User: What surface does this minibinder cover on its target, a STAS domain-containing protein from Planctomycetota?

Target: MPADYPPEIVKEGQVTVVALGPEYENLDEPRLDALTEVLLQVAETASPPVVVLDLSHTLFFGSAFIEVIFRMWNRLNHRDGGRFCICGLSEYCTEVLQVTHLDKLWETYANRDEAIKALNS

Starting binder: NEEISIEELEKIVEEFFENGEDFEEVLELLRKFLEKEKDTEEIQKIFRMVLNIQFNYYERKGEFSEFYEKFERLFEVFEDALERNRR

The two are predicted to dock like this:
């Protein structure tokens, strides 16, 4: 069975946007397995391999979801022309990436429109 | 020149992680390699390459918390190199 609350997946030009719905306001362990499968499949199959992870409805995540982001990034990095960024981070999640220095590894944008413009350039 | 190529560095780093060798030796190798590298884009490329190798190793072992701890150590080495080039 697919995830109970599948992410929205849309293509805008060359960019694939994967957006988590409001059901993922707090990314807890019980929901991550099914979501992870979908997110990794997007990272493995998006064509071109240019992906935005839209977290505009997510307020909190922890190390388990950070690992999922690393797995997405790693899959995309192994593909020719692979690009990855995140948008819509809450203040809390922005701080998490800053104190862990992951904001230096992953480009982040305020919203989907800005991320799409950056990745289409 | 007689310098190690990026491809040779990649193989050496892969061998360090595969053989379970001391992580401090990986850091020292990287520091020495990066002393000569002035191109910011190349330093970032090497950083991503090393992180991919490290992550693949820990993903196979399922020890993400250990990967994350070592990520901070790698970040320091590469940030020092990037800061040096900004002068």
């Amino acid at each position: 069975m697919p995830a109970d609350y599948p992410p929205e997946i849309v293509k805008e030009g060359q960019v694939t946007v994967v957006a988590l719905g409001p059901e993922y306001e707090n990314l807890d362990e019980p929901r991550l397995d099914a979501l992870t499968e979908v997110l990794l499949q997007v990272a493995e199959t998006a064509s071109p391999p240019v992906v935005v992870l839209d977290l505009s409805h997510t307020l909190f995540f922890g190390s388990a979801f950070i690992e999922v982001i690393f797995r997405m990034w790693n899959r995309l990095n192994h593909r020719d022309g692979g690009r990855f960024c995140i948008c819509g981070l809450s203040e809390y999640c922005t701080e998490v990436l800053q104190v862990t220095h992951l904001d230096k590894l992953w480009e982040t944008y305020a919203n989907r429109d800005e991320a799409i413009k950056a990745l289409n350039s | 020149n007689e310098e190690i190529s990026i491809e040779e560095l990649e193989k050496i780093v892969e061998e360090f992680f595969e053989n379970g060798e001391d992580f401090e030796e990986v850091l020292e190798l990287l520091r020495k390699f990066l002393e000569k590298e002035k191109d910011t884009e190349e330093i970032q490329k090497i950083f991503r390459m090393v992180l991919n190798i490290q992550f693949n190793y820990y993903e196979r072992k399922g020890e993400f918390s250990e990967f994350y701890e070592k990520f901070e150590r790698l970040f320091e080495v590469f940030e020092d190199a990037l800061e040096r080039n900004r002068r």

Expert: It covers a mostly helical surface, where the target's hydrophobic I66, F70, W73, L102 and L105 lie among polar residues such as E67, R71, N74, H78 and H101. The 87-residue binder meets it with helices 3 and 4. All structures and outcomes here come from computational prediction, not measurement.

User: With the start as the reference, what does L to K at binder position 51 do?

Expert: L51, in helix 3, rests against the target's W73 and L105. The calculation strongly disfavors the mutant, and it is dropped. No reliable pose emerges, plausibly because burying a charge between hydrophobic side chains is costly.

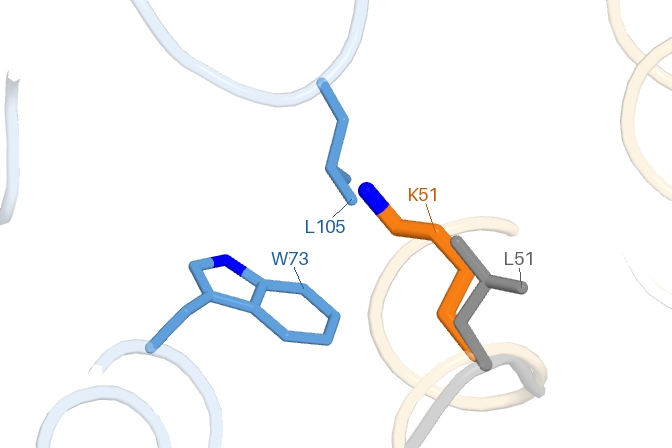
L to K at position 51, overlaid on the earlier pose, with the old side chain gray, the new one orange and target W73 and L105 blue. In every panel, a dashed line is a polar contact in that particular model; a bond that most other predictions lack is treated as absent in the text.

User: What about N to D at position 56?

Expert: N56, in helix 3, hydrogen-bonds to target N74. This substitution is strongly favored, and the mutant becomes the reference. D56 keeps that bond and adds one to target H78. A carboxylate probably suits these donors, particularly if the histidine carries some positive charge.

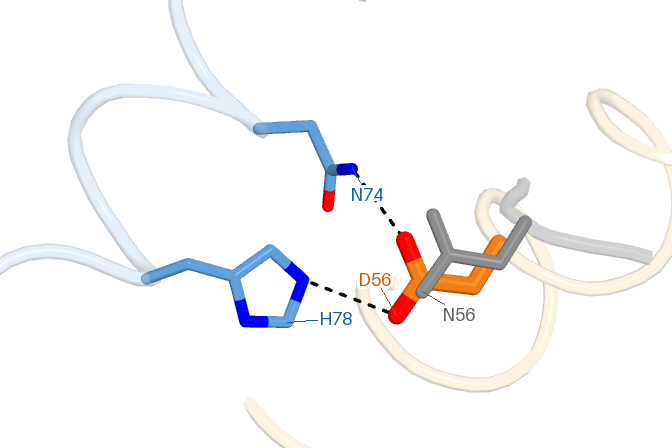
N to D at position 56, with target N74 and H78.

User: And F to Y at position 64 with F to I at position 71?

Expert: Both are in helix 4, where F64 touches target I66, E67 and F70, and F71 touches target L102. The pair is heavily disfavored, so the reference stays. The binder cannot be placed with confidence. An added hydroxyl or a lost ring could each spoil the packing.

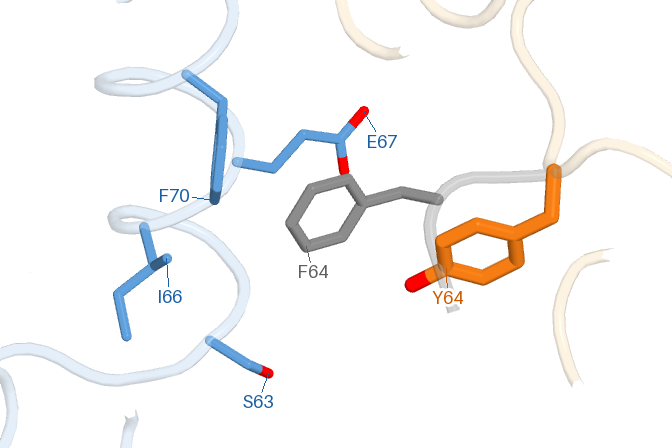
F to Y at position 64, overlaid on the earlier pose, with target S63, I66, E67 and F70.

User: How about E to K at position 14 with N to S at position 52?

Expert: E14, in helix 1, has no stable target contact. N52, in helix 3, lies against target W73 and N77, hydrogen-bonding to the latter. The calculation favors this mutant, and both substitutions carry forward. S52 bonds to target N74 and H78, while K14 stays off the interface. Serine may fit this polar patch more easily, though its effect is not isolated.

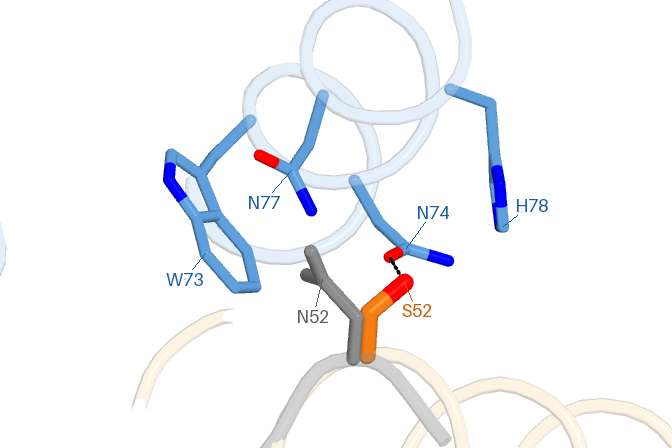
N to S at position 52, with target W73, N74, N77 and H78.

User: What happens with R to M at position 48?

Expert: R48, in helix 3, leans on target W73. Methionine is disfavored, so arginine stays. M48 touches target W73 and L105, while binder Y68 loses its contact with target L102. A positive charge beside the tryptophan ring may be worth more than extra hydrophobic contact.

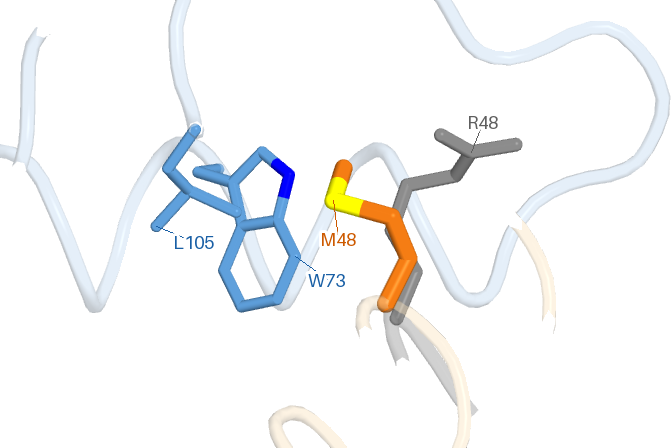
R to M at position 48, with target W73 and L105.

User: And F to N at position 55 with D to T at position 56?

Expert: In helix 3, F55 sits against target F70, R71 and N74, and D56 bonds to target N74 and H78. Strongly disfavored by the calculation, the mutant is discarded. It has no dependable pose, perhaps because a central ring and a useful carboxylate disappear together.

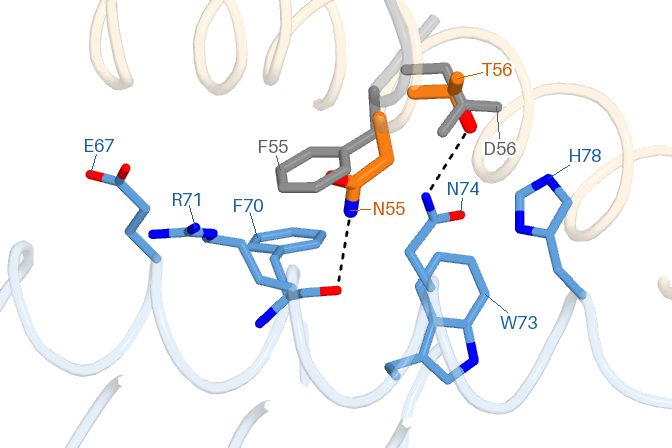
F to N at position 55 and D to T at position 56, with target F70, R71, N74 and H78.

User: What does R to Q at position 87 do?

Expert: R87, at the binder's tail, makes no lasting target contact. The calculation is essentially indifferent, and the reference stands. Glutamine makes none either, which likely explains the result.

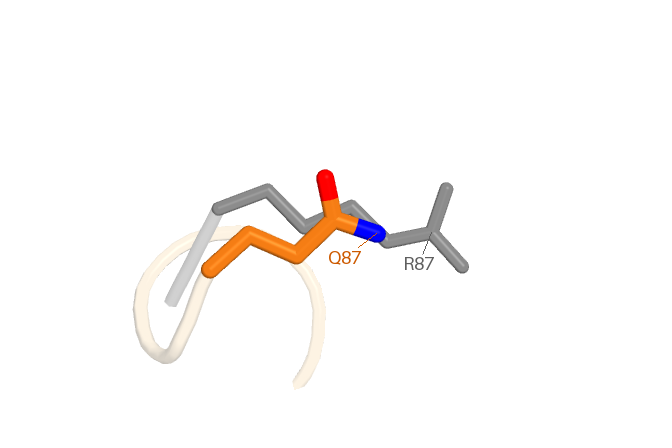
R to Q at position 87, with no target residue close enough to draw.

User: And L to I at position 51?

Expert: The leucine still meets target W73 and L105. Isoleucine is favored and joins the reference. I51 keeps the W73 contact, binder F47 reaches L105, and binder S52 gains a hydrogen bond to target N77. The different branching may help these neighbors settle while keeping the site hydrophobic.

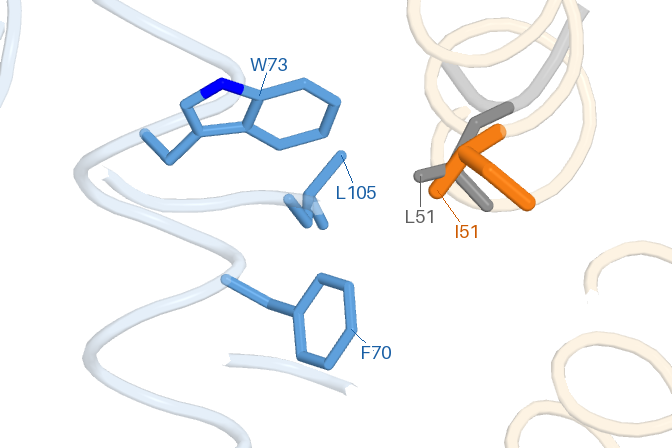
L to I at position 51, with target F70, W73 and L105.

User: What about D to S at position 56, F to V at position 64 and F to L at position 75?

Expert: D56 bonds to target N74 and H78, F64 covers target I66, E67 and F70, and F75, in helix 4, touches target H101 and K104. The calculation disfavors this set by a wide margin, and none is kept. S56 bonds only to N74, V64 merely grazes E67, and L75 retains both partners. Binder Y68 also loses target T100. Lost packing and lost hydrogen bonds could both contribute.

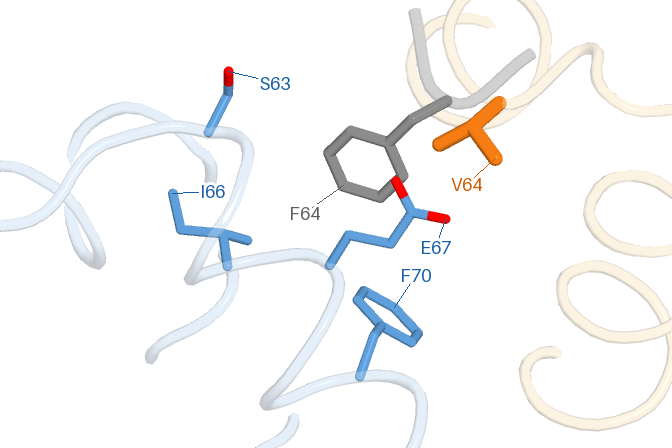
F to V at position 64, with target S63, I66, E67 and F70.

User: And V to L at position 26, Y to M at position 68 and F to A at position 75?

Expert: V26, in helix 2, is off the interface. Y68, in helix 4, touches target T100 and hydrogen-bonds to its backbone, while F75 meets target H101 and K104. This combination is favored, making it the reference. L26 stays clear of the target, M68 contacts target F70, and A75 keeps H101. Binder F47, F71 and E72 gain contacts with target K104, L105 and H101, respectively. Helix 4 may seat better, but no single substitution can take the credit.

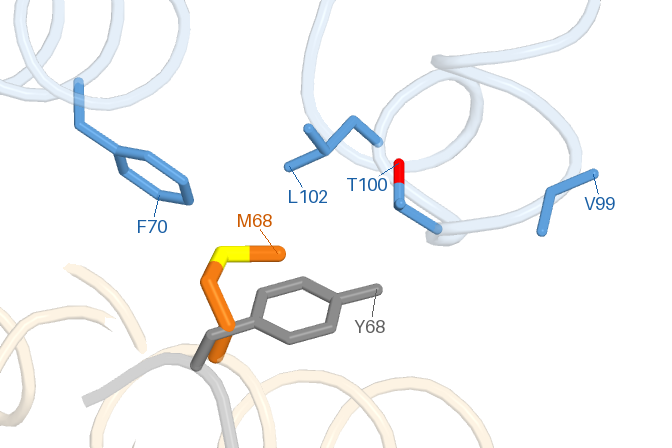
Y to M at position 68, with target F70, V99, T100 and L102.

User: What of F to Y at position 47, F to V at position 64 and A to L at position 75?

Expert: F47, in helix 3, touches target K104 and L105, F64 spans target S63, I66, E67 and F70, and A75 meets target H101. The mutant is strongly disfavored and set aside. Y47 and L75 keep their partners, but V64 retains only E67, which binder Y58 no longer reaches. Losing the ring at 64 is a plausible cause, though it is not tested alone.

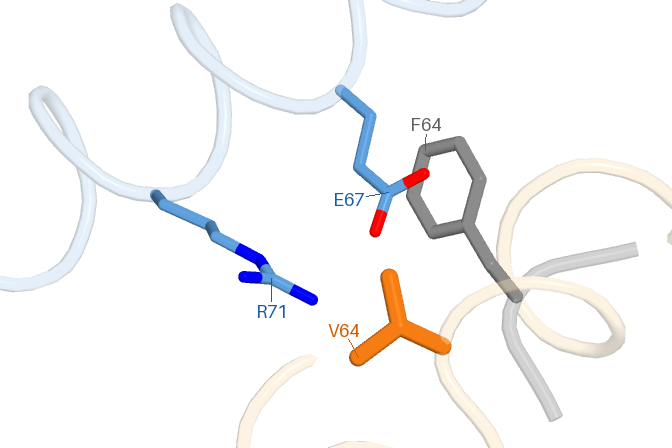
F to V at position 64, with the old binder overlaid on the new pose beside target E67 and R71.

User: How does E to K at position 72 fare?

Expert: E72, in helix 4, lies against target T100 and H101. The result is about neutral, so glutamate remains. K72 still touches H101, suggesting that charge matters little here.

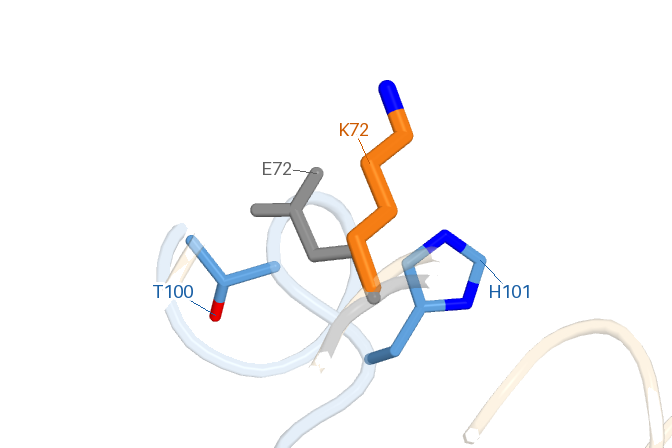
E to K at position 72, with target T100 and H101.

User: And I to M at position 51?

Expert: In the reference, I51 contacts target W73 and L105. The calculation disfavors methionine, and isoleucine stays. M51 has the same partners, so the contacts do not explain the difference. Holding a more flexible chain in place may cost more.

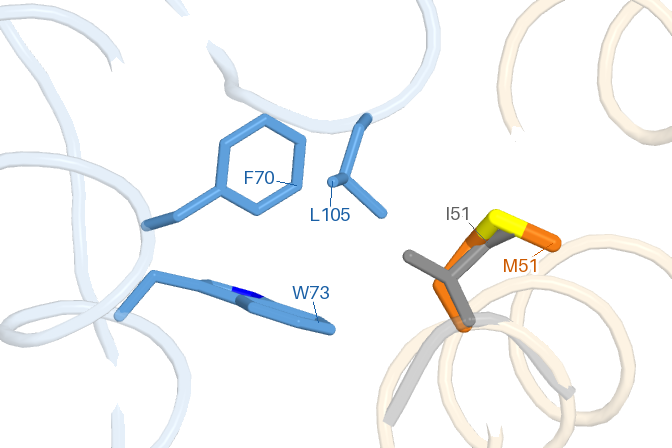
I to M at position 51, with target F70, W73 and L105.

User: What about F to V at position 55 with F to Q at position 71?

Expert: F55 meets target F70, R71 and N74, while F71 nestles among target F70, H101, L102 and L105. Together the substitutions are heavily disfavored, and neither is retained. V55 loses R71, Q71 keeps only F70, and binder S52 and Y58 lose their bonds to target N77 and E67. Smaller or more polar side chains probably fill this surface poorly.

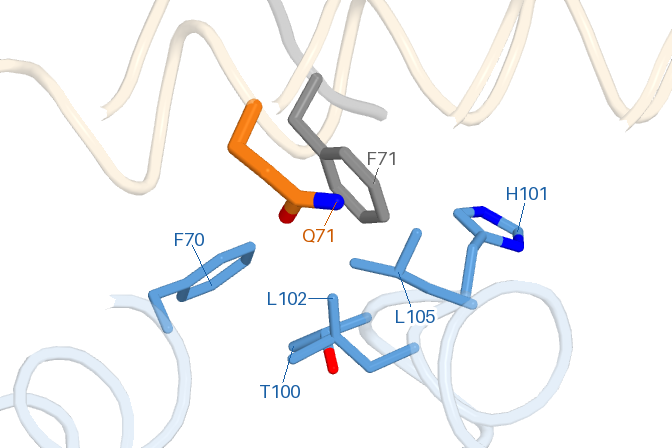
F to Q at position 71, with target F70, H101, L102 and L105.

User: What does E to K at position 63 do?

Expert: Binder E63 sits in a loop without persistent target contact. Neither favored nor disfavored, the mutant leaves the reference in place. K63 also stays off the target, and a new bond from binder S52 to target H78 brings no evident gain.

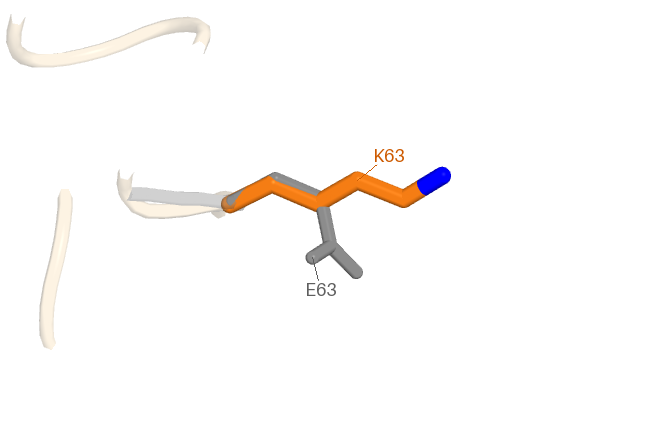
E to K at position 63, with no target residue near enough to show.

User: And E to N at position 3 with I to V at position 46?

Expert: Neither E3, in a loop, nor I46, in helix 3, consistently touches the target. The calculation shows no real preference, so the reference holds. The replacements are also off the interface, presumably why little changes.

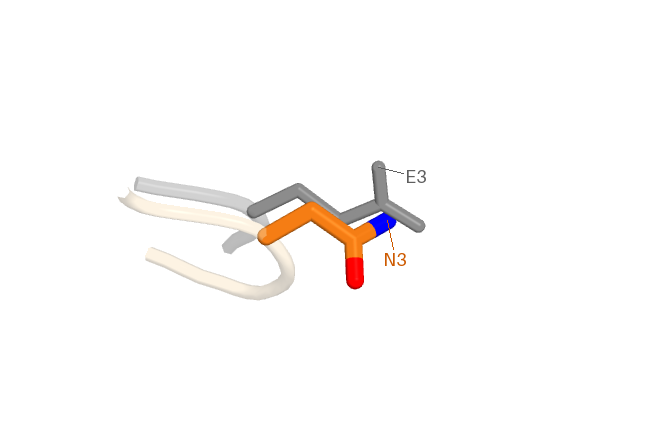
E to N at position 3, with no target residue within drawing range.

User: Which design is best overall?

Expert: It is the reference carrying K14, L26, I51, S52, D56, M68 and A75. The calculation strongly favors it over the start, and its interface is confidently predicted.

Final binder: NEEISIEELEKIVKEFFENGEDFEELLELLRKFLEKEKDTEEIQKIFRMVISIQFDYYERKGEFSEFMEKFERLAEVFEDALERNRR

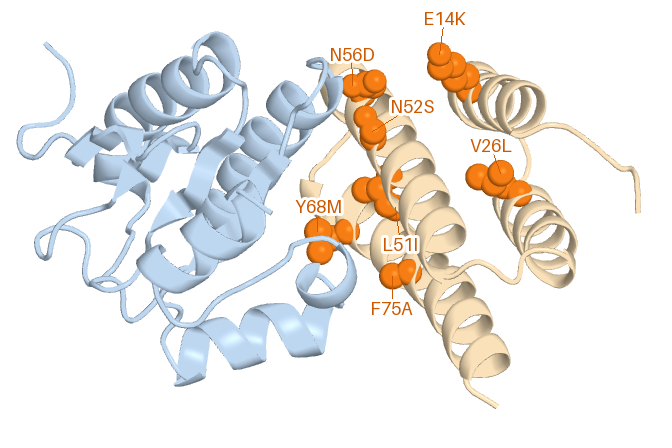
The final complex, with the target pale blue, the binder pale orange and side chains that differ from the start as orange spheres.

User: What does this target want from a binder?

Expert: The predictions favor a hydrophobic center with polar partners beside it. Binder F55, F64 and F71 surround target F70, joined by F67 and M68. Against target W73, isoleucine is preferred at 51 and arginine at 48. Target N74, N77 and H78 appear to suit short hydrogen-bonding side chains, with aspartate at 56 more clearly supported than serine at 52. Binder E59 forms modelled salt bridges with target R71 and R75, though it is never varied.

The predictions argue against lysine or methionine at 51, and against replacing the phenylalanines at 55, 64 and 71, although the evidence for those rings comes only from combined substitutions.